Mutating a minibinder against a Streptomyces HTH hxlR-type protein

The target is an HTH hxlR-type domain-containing protein from Streptomyces, possibly just one domain of it.

Target sequence: MLALPAAQVARALTVLSHPGLIRLVTDIDDNGPLHRRLLGRTFSDLPRHQVRSALDIARAHQLLRAGHRSEPCYALTTRGTDLADVYDTLARWARAQQAPASASDFLTRVQHTLALLRHDLVVSTATDNTAGPPQAPHAVEGPLLPDADEAPSLHRPREAVSAWLSANSSVLVGSTRRSSAAARGESIR

Starting binder sequence: PLREIIELLKRVLEETGDPTKVKEVAENYGLEDTKEYRQFEFILRTEPPEERVRKARELFERLLQ

A model of the two together, with the target as the first chain:
Amino acid sequence: MLALPAAQVARALTVLSHPGLIRLVTDIDDNGPLHRRLLGRTFSDLPRHQVRSALDIARAHQLLRAGHRSEPCYALTTRGTDLADVYDTLARWARAQQAPASASDFLTRVQHTLALLRHDLVVSTATDNTAGPPQAPHAVEGPLLPDADEAPSLHRPREAVSAWLSANSSVLVGSTRRSSAAARGESIR
Amino acid sequence: PLREIIELLKRVLEETGDPTKVKEVAENYGLEDTKEYRQFEFILRTEPPEERVRKARELFERLLQ
Repeated sequence: MLALPAAQVARALTVLSHPGLIRLVTDIDDNGPLHRRLLGRTFSDLPRHQVRSALDIARAHQLLRAGHRSEPCYALTTRGTDLADVYDTLARWARAQQAPASASDFLTRVQHTLALLRHDLVVSTATDNTAGPPQAPHAVEGPLLPDADEAPSLHRPREAVSAWLSANSSVLVGSTRRSSAAARGESIR
Repeated sequence: PLREIIELLKRVLEETGDPTKVKEVAENYGLEDTKEYRQFEFILRTEPPEERVRKARELFERLLQ
């Protein structure tokens, strides 16, 4: 599904799980550009370092842009707006599963779905590296996922995240991109 | 259905004048994860107390159009 290396995907999933980032991107998508003066009030329920980290992450990955000098606001780029849509998809999926609990707020549902995707990635990577009989029993540590039914399909969350990461992978994992023509080893026509 | 719950929230706001009561009703209906709830919460965080009822009413009216 994802064309990216597993370690790169894992780092991206960790970055996307940042609570300040989820709040920042989502609040701007919901309510429009956020004036710099309102940062303190908007995020008064979060530690200051989380808000600062979220702004740093969003700027580094081109999720936000500054407005005109006459309107000192943060606005989402197209990449940021698309990420907000991914977060909505993840929360909606979790709501349908009543996960992690029937009464859960948006941040909790998004973080839960991303945690399941990180776990799924770790399991997939481990099975790829293990030959022969399974090294660990199929019984998981406690009820990580119910065994009476298979875990709910992560197809929709995985597809949404994969699509966004594919379109934006060069930003999240590094600043330098290899040319496709150079990667093929052919001269330009 | 979300629309009917938004209608209820608007009615609670009109009857009580109390955004905290509206928040409680929305939470009882499990809306904490919705965009509509987040927009309402944003008003509570960013608007002065004297503006919250008016801004919330405007939000609900917009959402129901």

Every structure and every effect on binding described here is a computer prediction, not a measurement.

Step 1. Q: What do the binder loop mutations L31M and D33R do to the starting design?
A: They are predicted to destabilize the complex greatly. In the starting design, L31 only grazes target R95, while D33 forms salt bridges with target R95 and R109 and lies against D105 and F106. The variant has no reliable pose. Putting a positive charge beside these arginines is the likely problem, although L31M may contribute. The starting design remains the current lead.

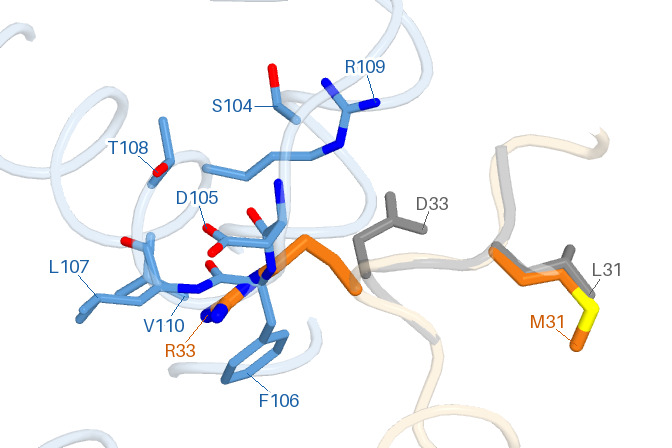
D33R and L31M, overlaid on the earlier pose near target D105, F106 and R109, with old side chains gray, new ones orange and target residues blue. These views use one predicted model apiece and draw its polar contacts as dashes; some don't hold up in repeat predictions, and the text doesn't count them.

Step 2. Q: How does the binder fare with D33Q and T34Y in the same loop?
A: It is a far poorer predicted binder, and neither mutation is kept. Glutamine can hydrogen-bond but lacks the charge that pairs D33 with target R95 and R109. Tyrosine adds a large ring where T34 just brushes R95. Either could explain why no dependable binding arrangement emerges.

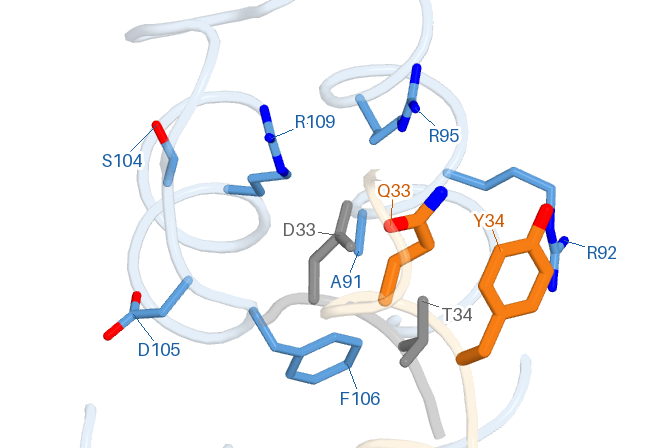
D33Q and T34Y, with target R95, D105, F106 and R109.

Step 3. Q: What happens when L31Y is combined with D33E?
A: This pair is predicted to be very harmful and is discarded. Glutamate retains the negative charge that faces target R95 and R109, yet the binder cannot be placed with confidence. The short reach of aspartate may matter, or tyrosine may be too bulky at position 31 beside R95.

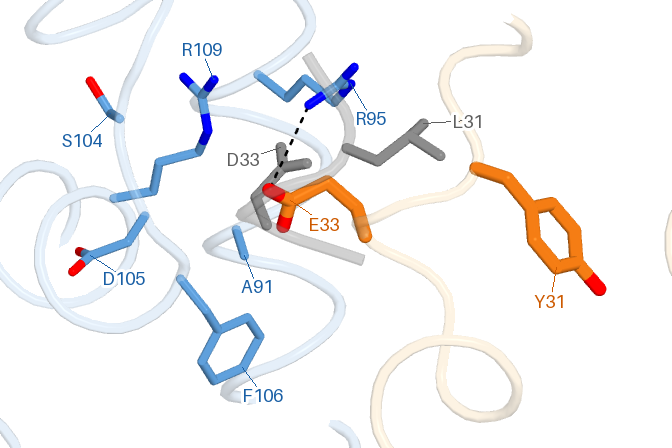
D33E and L31Y, with target R95, D105, F106 and R109.

Step 4. Q: What is the effect of D33P in the loop together with Q39M in helix 3?
A: The complex is predicted to be strongly destabilized, so the current lead stands. Proline removes the charge of D33 and restricts the loop backbone. Methionine cannot make the hydrogen bond that Q39 forms with the backbone of target D30. With no trustworthy pose and both changed at once, their effects cannot be separated.

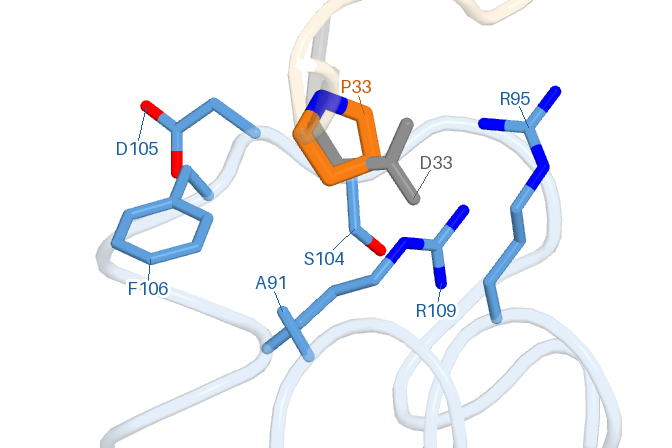
D33P, overlaid on the earlier pose near target R95, D105, F106 and R109.

Step 5. Q: What does Q39E do on its own?
A: It gives a much poorer predicted binder and is dropped. Q39 rests against target D30 and hydrogen-bonds to its backbone, whereas the variant finds no convincing pose. Glutamate is nearly the same shape, but it lacks the amide hydrogen-bond donor and brings a negative charge next to an aspartate. A need for a donor here would also fit the Q39M result.

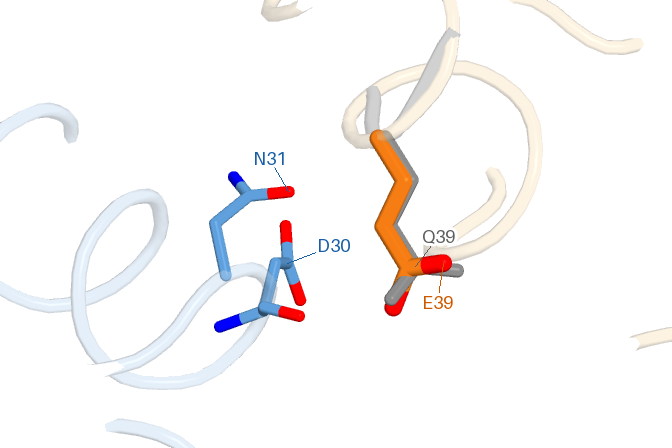
Q39E, overlaid on the earlier pose near target D30 and N31.

Step 6. Q: How do E32Y in the loop and F42E in helix 3 affect the design?
A: Together they are predicted to be severely harmful, and both are set aside. Binder E32 lies against target D105, and the F42 ring against target N31 and T42. The variant's placement is uncertain. Replacing that ring with a charged group plausibly sacrifices packing, while tyrosine may fit the loop poorly.

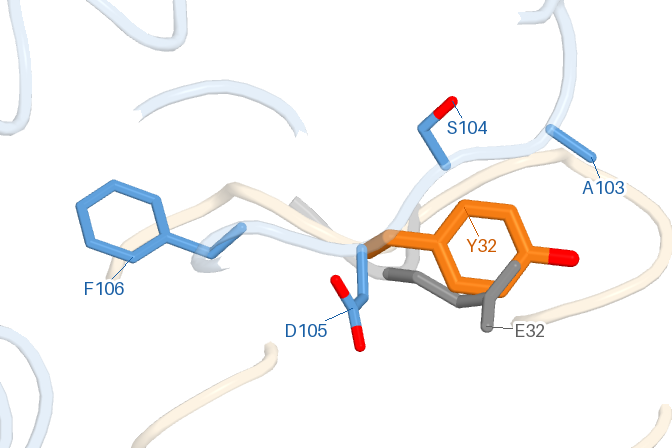
E32Y, overlaid on the earlier pose near target A103, S104, D105 and F106.

Step 7. Q: What follows from L63A in the binder's helix 4?
A: The mutation is predicted to stabilize the complex, and this variant becomes the current lead. Neither leucine nor alanine makes a lasting contact with the target here, so the position's contacts do not explain the gain. An indirect effect through the binder's own fold is possible.

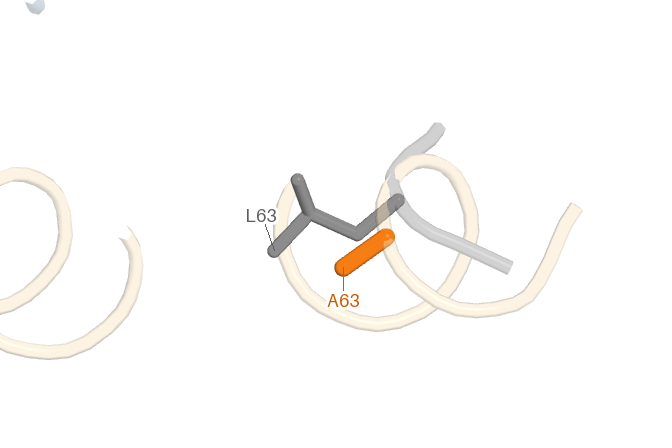
L63A, with no target residue close enough to be drawn.

Step 8. Q: With L63A in place, how does E32F compare with the current lead?
A: It is a far poorer predicted binder and is not retained. E32 lies against target D105, and phenylalanine extends that contact to A103 and S104. Elsewhere, however, binder F42 loses a contact with target L34 that the current lead has. The ring may shift how the binder sits, so touching more of the target locally need not help overall.

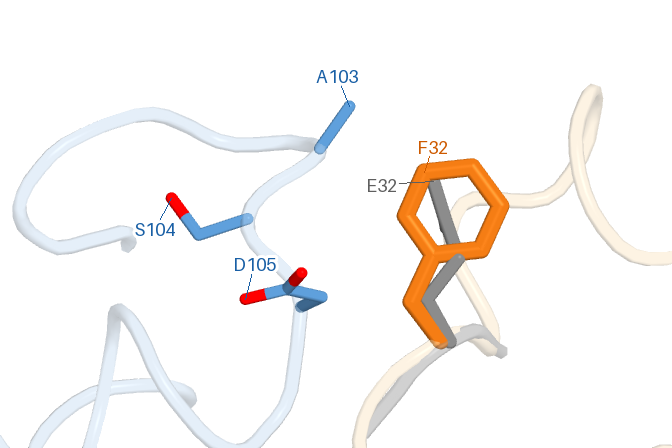
E32F, with target A103, S104 and D105.

Step 9. Q: What do R3E in helix 1 and E32Q in the loop do together?
A: They are predicted to be helpful, and both join L63A in the current lead. Q32 sits against target D105 just as E32 does. It keeps a similar size while removing a negative charge beside an aspartate, which may ease repulsion. Position 3 has no persistent target contact before or after, but it changes charge too, so neither mutation can take sole credit.

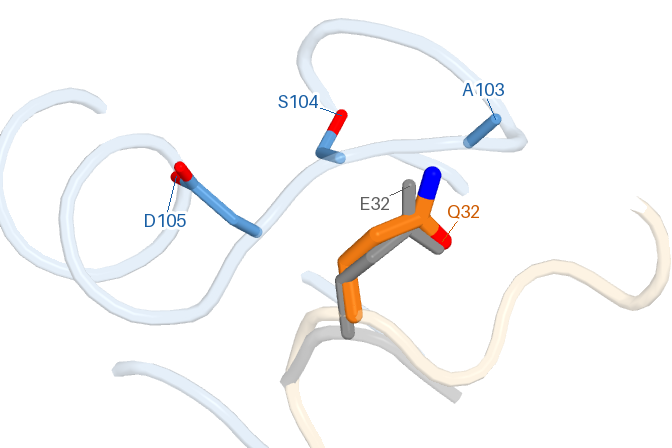
E32Q, with target A103, S104 and D105.

Step 10. Q: What is the result of E24K in helix 2?
A: The result is a poorer predicted binder, so E24 stays. Neither side chain engages the target consistently. The backbone of binder T46 does regain a hydrogen bond to target R41, present in the starting design, but that does not explain a decline. The charge reversal may act indirectly.

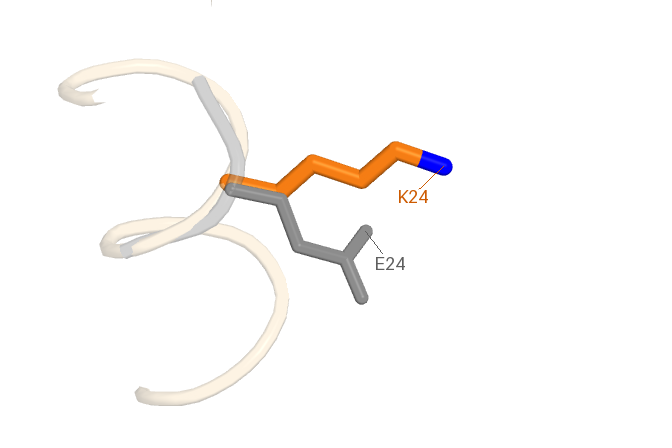
E24K, with no target residue close enough to be drawn.

Step 11. Q: How does the current lead respond to L2I in helix 1 and T34A in the loop?
A: The pair is predicted to destabilize the complex sharply and is rejected. L2 has no regular target contact, T34 only skims target R95, and the variant yields no credible pose. Such slight contact hardly accounts for the loss. Threonine might help shape the loop that presents D33, but this step does not isolate it.

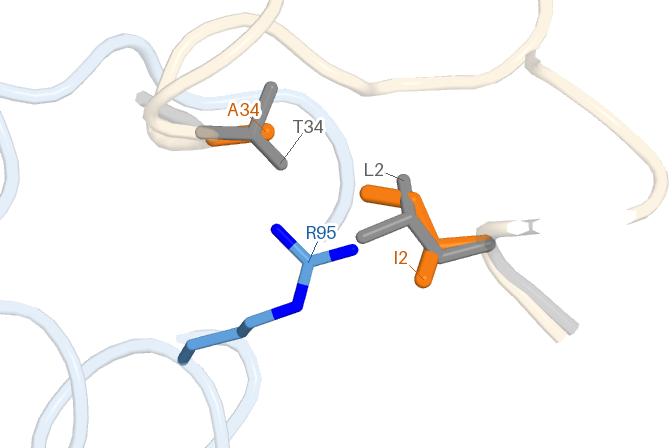
T34A and L2I, overlaid on the earlier pose near target R95.

Step 12. Q: What does P1S do at the binder's N-terminus?
A: It is predicted to be harmless, leaving the design about where it was. Neither proline nor serine holds a contact with the target, which fits a neutral result. The current lead keeps P1.

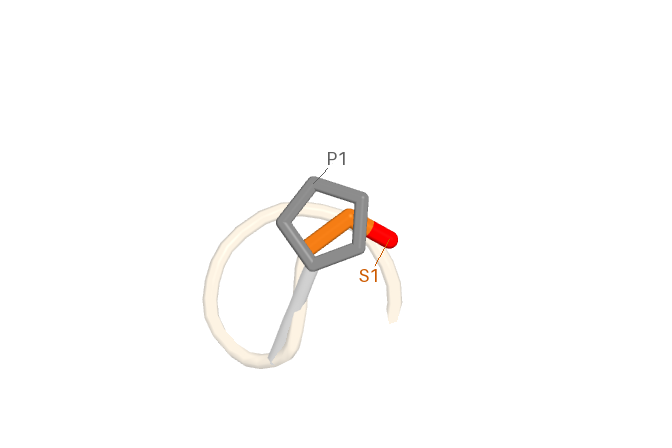
P1S, with no target residue close enough to be drawn.

Step 13. Q: What comes of the neighboring loop mutations Q32H and D33N?
A: They produce a much poorer predicted binder and are not adopted. Histidine puts a ring where Q32 meets target D105. Asparagine keeps roughly the shape of D33 but cannot form its salt bridges with R95 and R109. No pose is well supported, and either mutation could be responsible, given the earlier results with rings at 32 and replacements at 33.

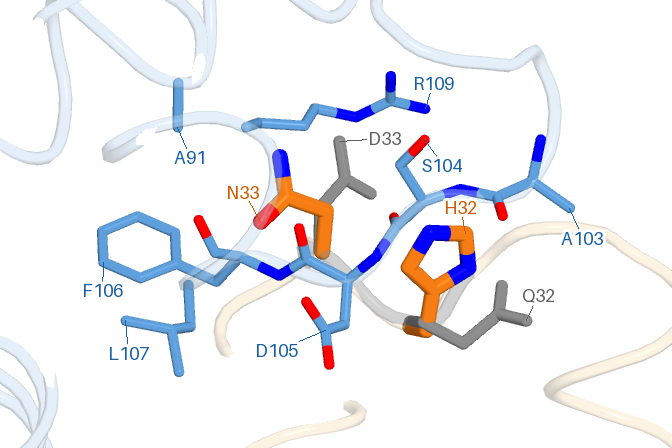
D33N and Q32H, overlaid on the earlier pose near target D105, F106 and R109.

Step 14. Q: What happens when L2I is paired with E41M in helix 3?
A: The combination is predicted to stabilize the complex, and both mutations enter the current lead. Neither position maintains a target contact before or after, so the contacts offer no explanation and the credit cannot be divided. L2I is evidently tolerated in this setting, which points toward T34A, or its pairing with L2I, as the trouble in step 11.

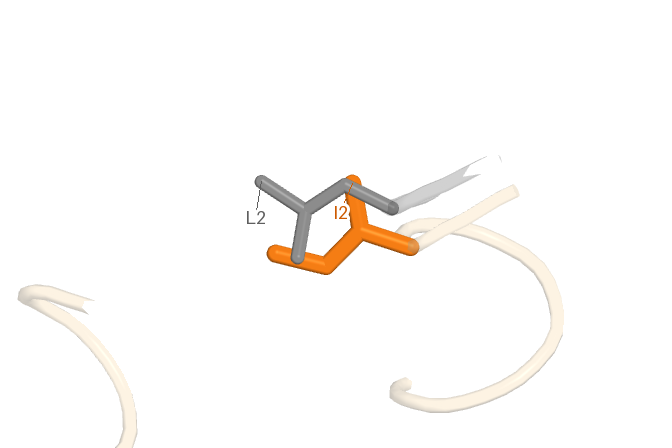
L2I, with no target residue close enough to be drawn.

Step 15. Q: What is the effect of K21L in helix 2 along with T34A?
A: These mutations are predicted to be harmful, and the current lead is unchanged. Position 21 has no sustained target contact as lysine or leucine, while alanine at 34 loses threonine's faint contact with target R95. Both variants carrying T34A do worse, consistent with a supporting role for threonine, though K21L may share the blame.

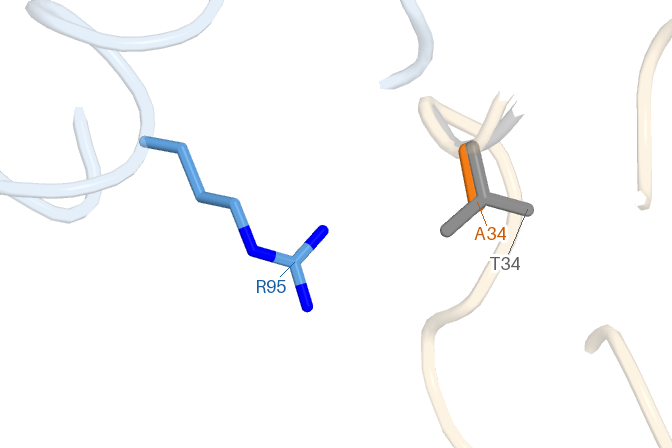
T34A, with target R95.

Step 16. Q: How does the binder do with P1S and K21L together?
A: It becomes a far poorer predicted binder, so neither is carried forward. P1 and K21 make no stable target contacts, which leaves the variant's lack of a reliable pose unexplained. Since P1S alone is neutral in an earlier lead, suspicion falls on K21L or the combination. Swapping lysine for a hydrophobic residue may disturb the binder itself.

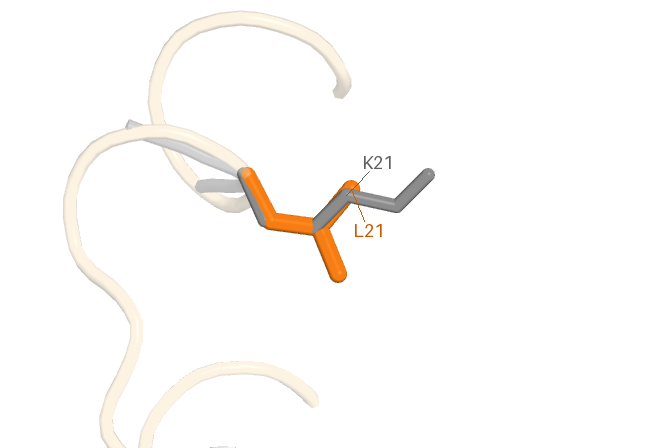
K21L, overlaid on the earlier pose, with no target residue close enough to be drawn.

Step 17. Q: What do R38S and F42L do to helix 3?
A: They are predicted to destabilize the complex severely and are left out. Binder R38 forms a salt bridge with target D30 and lies along T26 and F106, while F42 rests on target N31, L34 and T42. The variant has no dependable pose. Serine lacks arginine's reach and charge, and leucine lacks phenylalanine's flat ring, so either loss could matter.

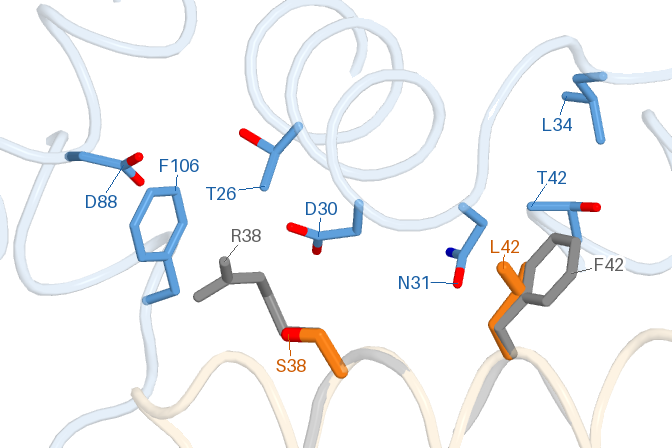
F42L and R38S, overlaid on the earlier pose near target T26, D30, N31, L34, T42 and F106.

Step 18. Q: What is the outcome of T46V, also in helix 3?
A: It is predicted to be very harmful, so threonine stays. Binder T46 sits against target T42, but with valine the binder cannot be positioned confidently. These side chains are nearly the same shape, with a methyl replacing the hydroxyl. The hydroxyl therefore seems to matter, perhaps for polarity or local helix structure, though the packing contact alone does not show why.

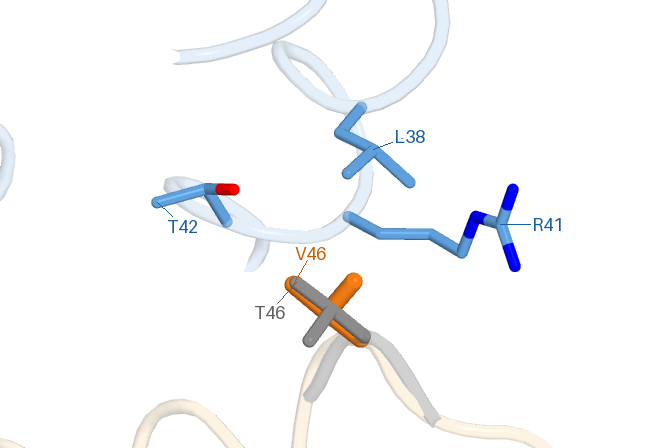
T46V, overlaid on the earlier pose near target L38, R41 and T42.

The best design overall is the one from step 14, carrying L2I, R3E, E32Q, E41M and L63A. It is a far better predicted binder than the starting design, and its interface is modelled with confidence.

Final binder sequence: PIEEIIELLKRVLEETGDPTKVKEVAENYGLQDTKEYRQFMFILRTEPPEERVRKARELFERALQ

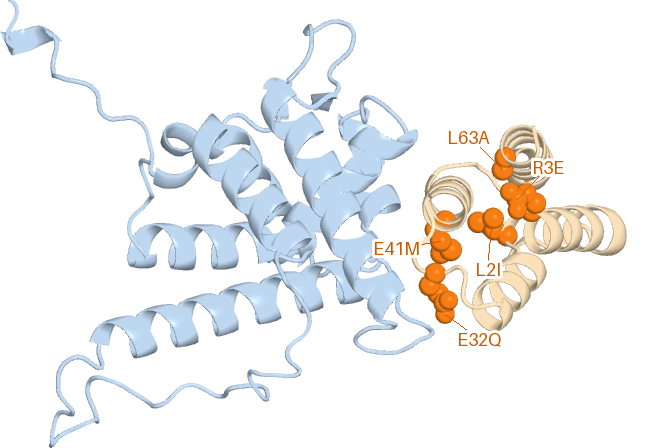
The whole final complex, with the target pale blue, the binder pale orange and side chains that differ from the start shown as orange spheres.

What does this target want from a binder? In the loop, the predictions favor aspartate at binder position 33, paired with target R95 and R109. Every variant replacing it does far worse, although each also carries another mutation. Position 32, against target D105, appears to suit a polar side chain without a ring, with glutamine in the best design. Threonine is the safer choice at 34.

Along helix 3, the predictions favor a long, positive side chain at 38 to meet target D30, and a neutral hydrogen-bond donor at 39 for the D30 backbone. They also favor phenylalanine at 42 against target N31, L34 and T42, and threonine at 46 against T42. The evidence for 39 and 46 comes from single mutations, and that for 38 and 42 only from pairs. Binder K35 also lies against D30, and R45 forms a salt bridge with target D45 despite sitting near the like-charged R23, but neither is tested by mutation.

The predictions argue against replacing D33, putting a ring at 32, placing an acid at 39 or removing the hydroxyl at 46. Apart from E32Q, the retained mutations lie at positions with no lasting target contact, yet E24K and the variants with K21L show that such positions can also do harm. The favored approach is to preserve the loop and helix 3 contacts and to check each change elsewhere for its effect on the whole complex.